# Reading a minibinder interface, one side chain at a time

The target is a bacterial FeS cluster biogenesis domain-containing protein: MDIQIKSSRSVLATDSAVKKLVELKAEESNEDSFLRMGVKPGGCSGLSYEMFFDTERLQNDVFESYDGVDIGIDSQSLEHIKGSTLDYKEGLMETGFSIDNPNATRTCGCGDSFS

The starting design is a 71-residue minibinder: GNLFIFPLAPNHFFIMSRREFERFAERLIEEARRGNKREVLRFLRRMYEGAKSEEGRRFMRRVIEKVEAIQ

This is the structural model for those sequences.
């Protein structure tokens, strides 16, 4: 069990996001899978988000547990993601996960990165 | 795995199963037929450019081609 639990969560996930993640996790064939959220160098603004289902839990990962799914964040990404809210939007061309990150101060004009 | 991932913007990610994606593609094609072809193509091209797998990219190309054929 991840014992790095604080009064404030590293990432918040809305009920709609959790429900969708559980559905997506069910499509993965590995019950140990979790959603990995992270950032990597890239894009014109310096950082890009990554989100994918992963099974490898690293020593310094921080995990947030929700009903039926975990969200994992590597130690290097945590600083950039901490305090974000993960939501799931409905709508034909608006469908998908959205990240509201209070630490982001700008994005590039193409929308592929932030800083 | 069975999921397609499309990072469309710094803060917006499409993640869906193949079955969901097929149904989603049908809805986009129908929206294009209703007269919204230009916006649907713009959206599809963003998904194509963001595709994280070759399979997802190939699927997006097929959908784009179908929409482009709509008069």

The site has three main parts. Target strands present Y49, M51, F52, F53, F97 and I99, a largely hydrophobic surface that meets the binder's two strands and nearby loops. A target loop offers L92 and M93 to the binder's two helices, while a target helix carries L24 between the charged K20, E23 and E27.

Each trial makes one change to the incumbent, the best design so far. All structures and outcomes here come from computational prediction and assessment of the interface, not from measurement.

## 1. What does E to D at position 49 do?

Prediction: Binding is essentially unchanged. Binder E49 sits in the second helix and has no lasting contact with the target. Aspartate keeps the negative charge on a shorter side chain and finds no partner either. The starting design remains the incumbent.

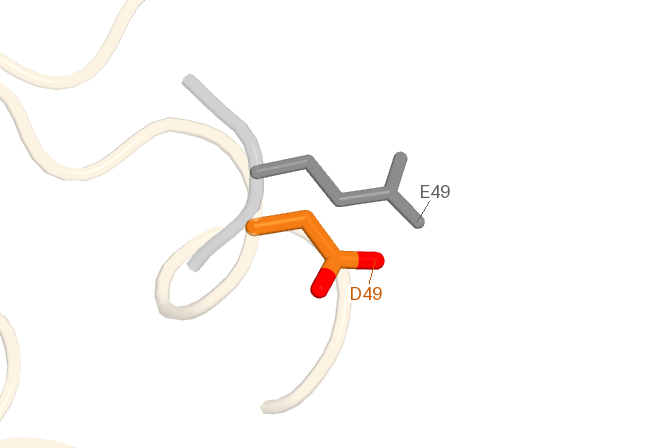
E to D at position 49, with the old side chain gray and the new one orange; target residues, blue in close-ups, are too distant to appear here. Throughout, dashed lines are the polar contacts of just the one model drawn; the text follows the consensus of the predictions, so the two can differ.

## 2. How does F to S at position 24 fare?

Prediction: This variant is expected to be a weaker binder. F24, in the binder's first helix, rests against target L92, a contact that the small, polar serine cannot maintain. Binder H12 also loses its hydrogen bond to the backbone of target T95. The ring probably helps seat this target loop, and F24 stays.

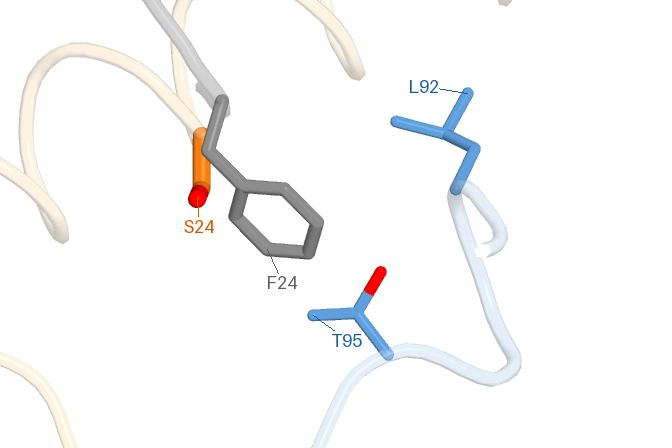
F to S at position 24, with target L92 and T95.

## 3. What happens with L to V at position 3?

Prediction: Modelled binding holds about level. L3 lies in the binder's opening loop and touches target L24, E28 and F53. Valine is smaller but still hydrophobic, and it reaches the same residues. The incumbent keeps leucine.

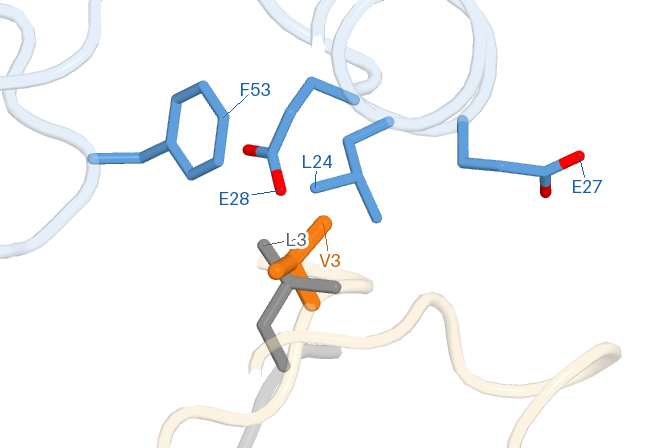
L to V at position 3, with target L24, E27, E28 and F53.

## 4. What about L to F at position 3?

Prediction: There is no appreciable change in predicted binding. Phenylalanine keeps leucine's partners and adds target E27. Elsewhere, binder F24 gains contact with target T95, while binder F13 loses target I99. Position 3 seems to accept hydrophobic side chains of several sizes, and L3 is retained.

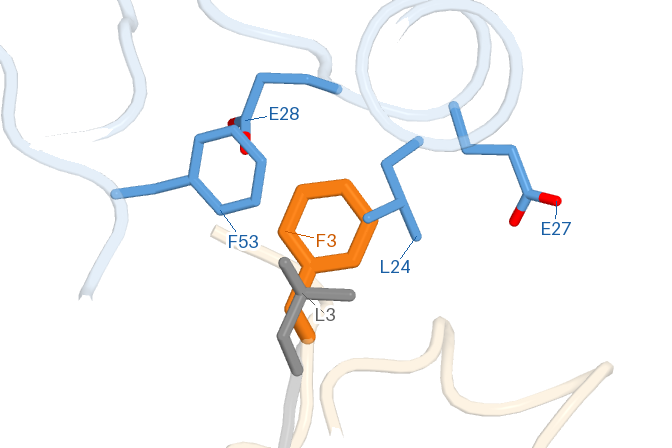
L to F at position 3, with target L24, E27, E28 and F53.

## 5. What follows from F to I at position 13?

Prediction: Predicted binding is improved. In the binder's second strand, F13 lies against target Y49, M51 and I99 and shares a backbone hydrogen bond with target F97. Isoleucine preserves that bond and the contacts with Y49 and M51, and trades I99 for E50.

The neighbouring binder loop gains contacts too: P10 meets target S48 and forms a backbone hydrogen bond with target Y49, and N11 settles against Y49. Isoleucine branches at its beta carbon, a shape that suits strands, and its smaller bulk may let the loop approach. I13 is carried forward.

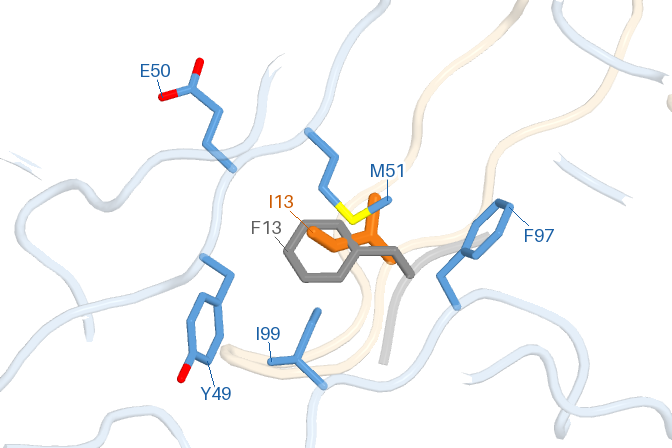
F to I at position 13, with target Y49, E50, M51, F97 and I99.

## 6. What does H to L at position 12 do?

Prediction: Computed binding stays about the same. H12, in the binder's second strand, touches target E94 and G96 and hydrogen bonds to the backbone of E94 and T95. Leucine cannot make those bonds and lies against G96 and S98, while binder P10 loses target G111. The new packing may offset the losses. H12 stays.

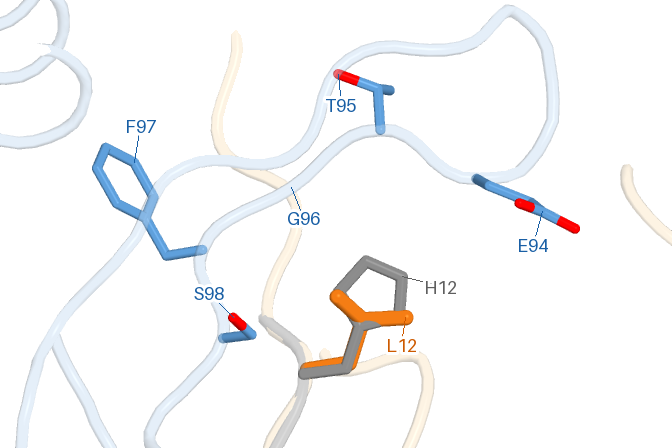
H to L at position 12, with target E94, T95, G96, F97 and S98.

## 7. How does S to L at position 17 fare?

Prediction: Predicted binding is reduced. Binder S17, in the loop before the first helix, touches target E27. Leucine also reaches target L24, but binder L3 loses target E28, and the salt bridge from binder E20 to target K20 disappears. The extra bulk may disturb the fit along the target helix, costing more than the hydrophobic contact returns. Serine is kept.

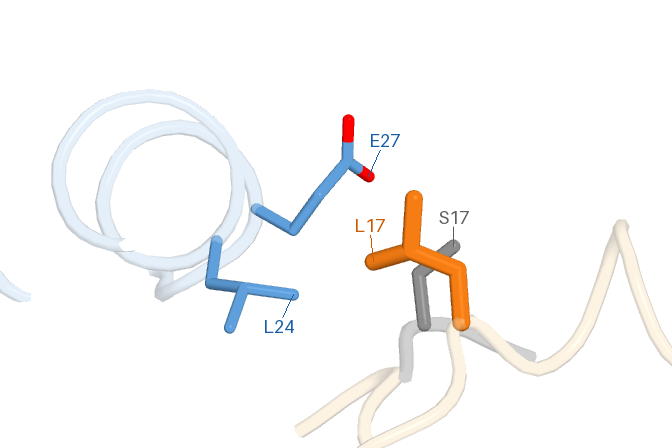
S to L at position 17, with target L24 and E27.

## 8. What happens with I to L at position 13?

Prediction: A weaker binder is expected. Leucine holds the strand's backbone bond to target F97 but gives up isoleucine's contacts with target Y49, E50 and M51. Binder P10 also loses target S48. Since the two side chains are isomers, shape is a likelier explanation than size or hydrophobicity. I13 remains.

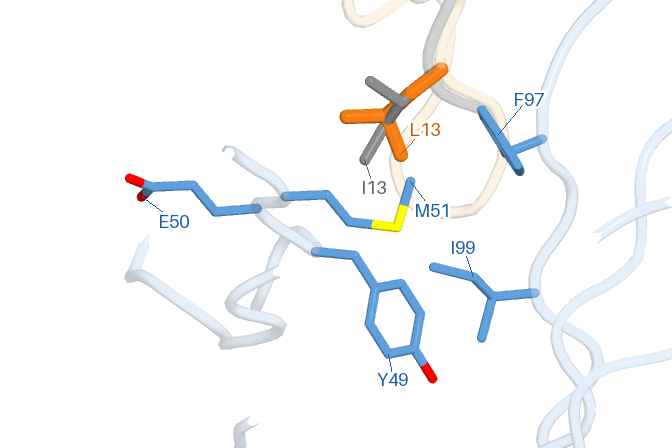
I to L at position 13, with target Y49, E50, M51, F97 and I99.

## 9. What follows from F to I at position 43?

Prediction: The change reduces modelled binding. F43, in the binder's second helix, meets target M93, and so does isoleucine. Elsewhere, binder P10 loses target S48. An aromatic face may suit methionine better, though the local contacts do not explain the difference. The incumbent keeps F43.

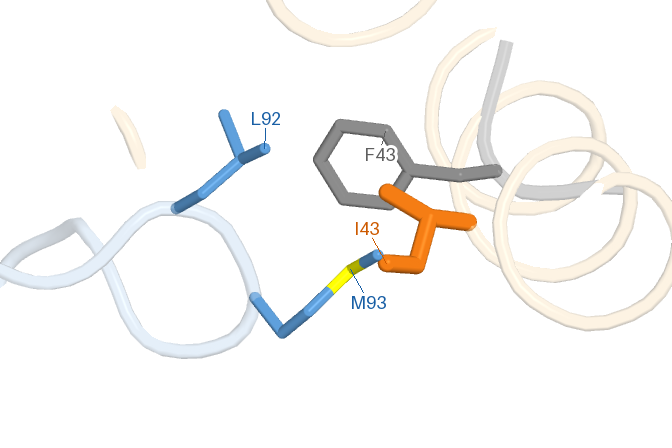
F to I at position 43, with target L92 and M93.

## 10. What does F to S at position 24 do alongside I13?

Prediction: This design is expected to be a much weaker binder. In the incumbent, the first helix's F24 touches both L92 and T95 of the target, and serine holds neither. Binder R27 also loses L92, and binder P10 loses target S48. The ring's broader role in this background may explain why the penalty is larger than in trial 2. F24 stays.

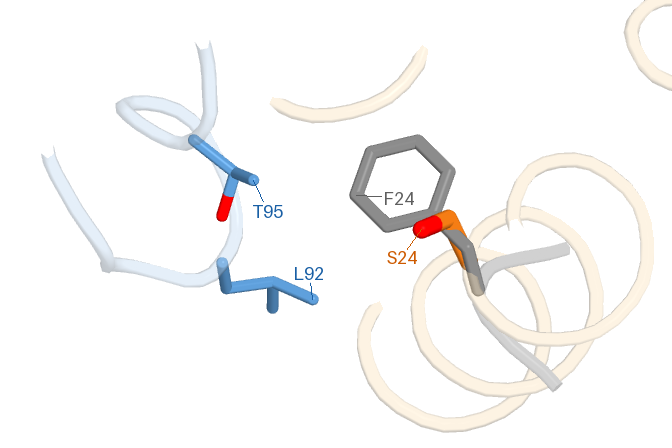
F to S at position 24, with target L92 and T95.

## 11. How does G to S at position 1 fare?

Prediction: Computed binding is improved. Glycine at the binder's N terminus only grazes target E28, whereas serine forms a hydrogen bond with it. A small hydrogen bond donor suits a carboxylate and may help secure the end of the opening loop. S1 joins the incumbent.

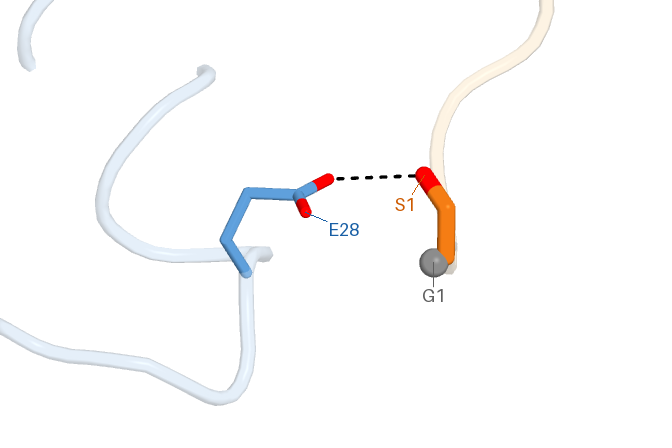
G to S at position 1, with target E28.

## 12. What happens with N to T at position 11?

Prediction: The variant is expected to bind more weakly. N11, in the loop between the binder's strands, touches target Y49 and bonds to the backbone of target I99 through both its own backbone and its side chain. Threonine keeps all of this except the side-chain bond. That loss could contribute, as could a beta branch that fits this loop poorly. N11 is retained.

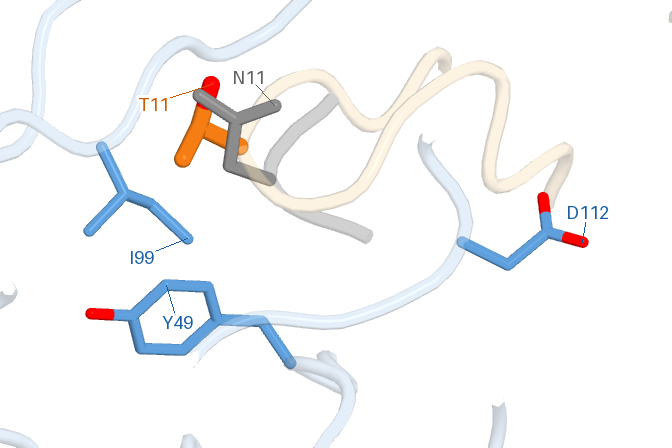
N to T at position 11, with target Y49, I99 and D112.

## 13. What about N to D at position 11?

Prediction: Predicted binding is about unchanged. Like threonine, aspartate keeps the contact with target Y49 and the backbone pairing with target I99 while losing the side-chain bond. That bond alone therefore cannot explain trial 12. Aspartate closely resembles asparagine in shape, suggesting that geometry matters more here. The incumbent keeps N11.

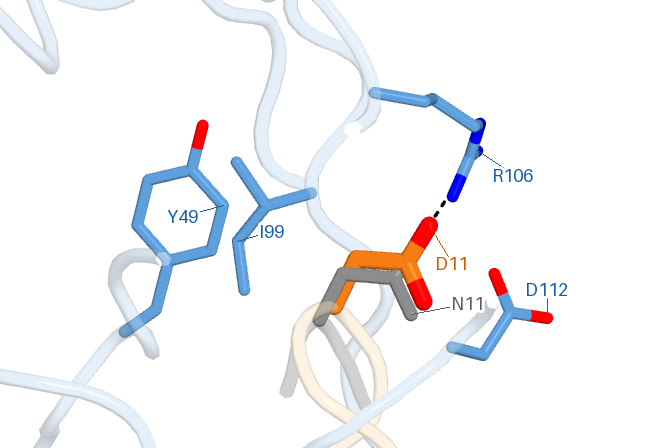
N to D at position 11, with target Y49, I99, R106 and D112.

## 14. What does E to D at position 49 do alongside S1 and I13?

Prediction: Modelled binding is much the same. Neither acidic side chain engages the target consistently from this spot on the second helix, and E49 stays.

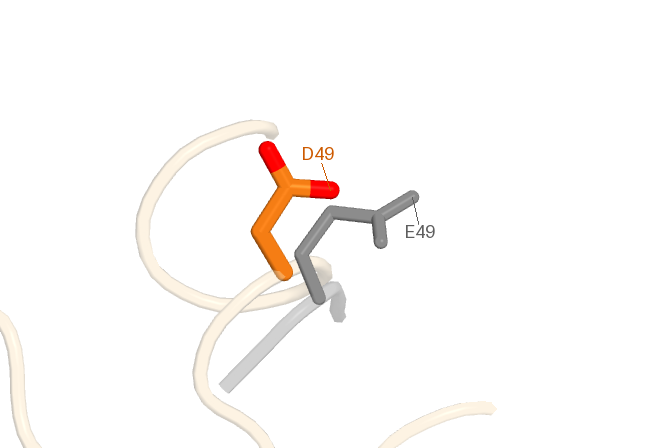
E to D at position 49, with no target residue near enough to draw.

## 15. What follows from F to I at position 14?

Prediction: A stronger binder is expected. F14, in the binder's second strand, lies against target T95, and isoleucine does the same, so the contacts do not account for the gain. Isoleucine's preference for strands or a neater fit against T95 might contribute. I14 is carried forward.

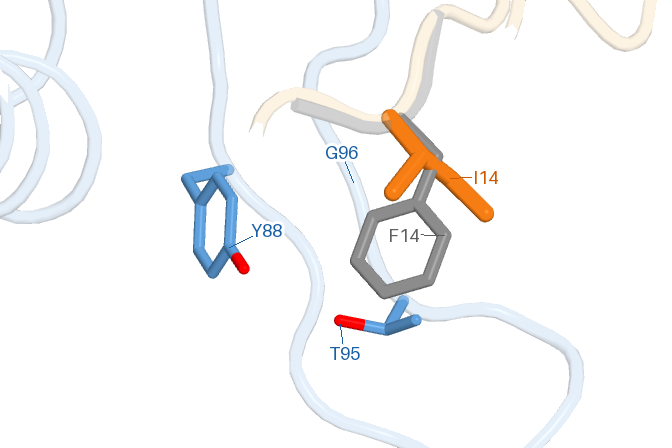
F to I at position 14, with target Y88, T95 and G96.

## 16. How does E to D at position 49 fare with I14 in place?

Prediction: Predicted binding is effectively unchanged. This helix position has no stable target partner with either residue. Binder P10 exchanges target S48 for T107 without an evident net effect, and the incumbent stands.

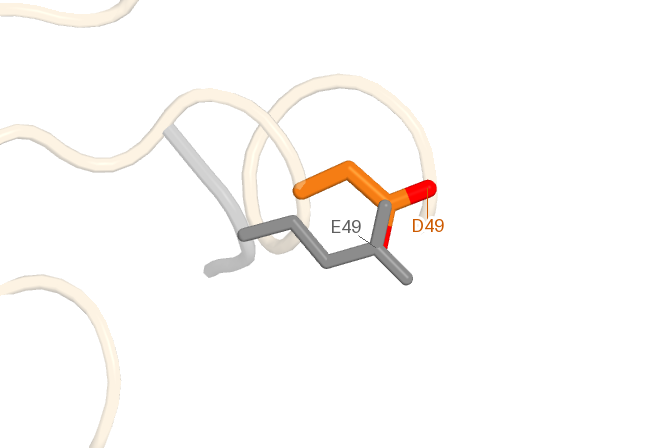
E to D at position 49, with no target residue near enough to draw.

## The resulting design

The best design overall is the incumbent from trial 15: SNLFIFPLAPNHIIIMSRREFERFAERLIEEARRGNKREVLRFLRRMYEGAKSEEGRRFMRRVIEKVEAIQ

It carries G to S at position 1 and F to I at positions 13 and 14. Its predicted binding is greatly improved over the start, and its interface is modelled with confidence.

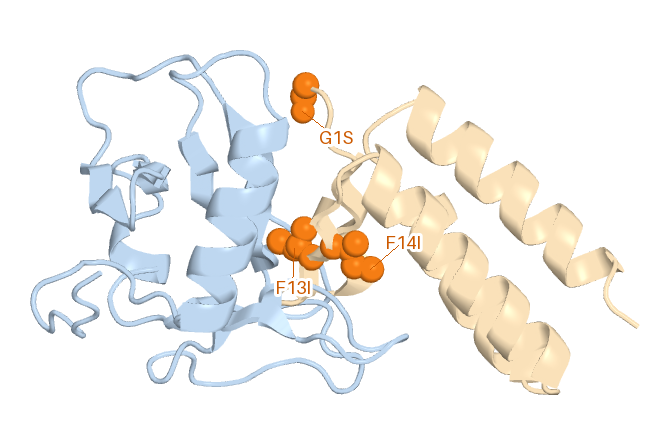
The whole final complex, with the target pale blue, the binder pale orange and the side chains changed at positions 1, 13 and 14 as orange spheres.

## What this target wants from a binder

The predictions favor a binder loop and strand that pair with the target's backbone, joining P10 to target Y49, N11 to target I99 and I13 to target F97. Isoleucine is preferred over phenylalanine at positions 13 and 14, and over leucine at 13. Position 11 suits asparagine or aspartate better than threonine. Binder I15 adds hydrophobic contact with target L24, M51 and F97, though no trial varies it.

Against the target loop bearing L92 and M93, the predictions favor keeping phenylalanine at binder positions 24 and 43. Serine at 24 and isoleucine at 43 are changes to avoid.

Near the target helix, they favor small polar residues: serine at position 1 to bond with target E28, and serine over the bulkier leucine at 17, close to the salt bridges from binder R19 and E20 to target E27 and K20, respectively. There is more freedom elsewhere, as position 3 accepts leucine, valine or phenylalanine, position 12 histidine or leucine, and position 49 either acidic residue.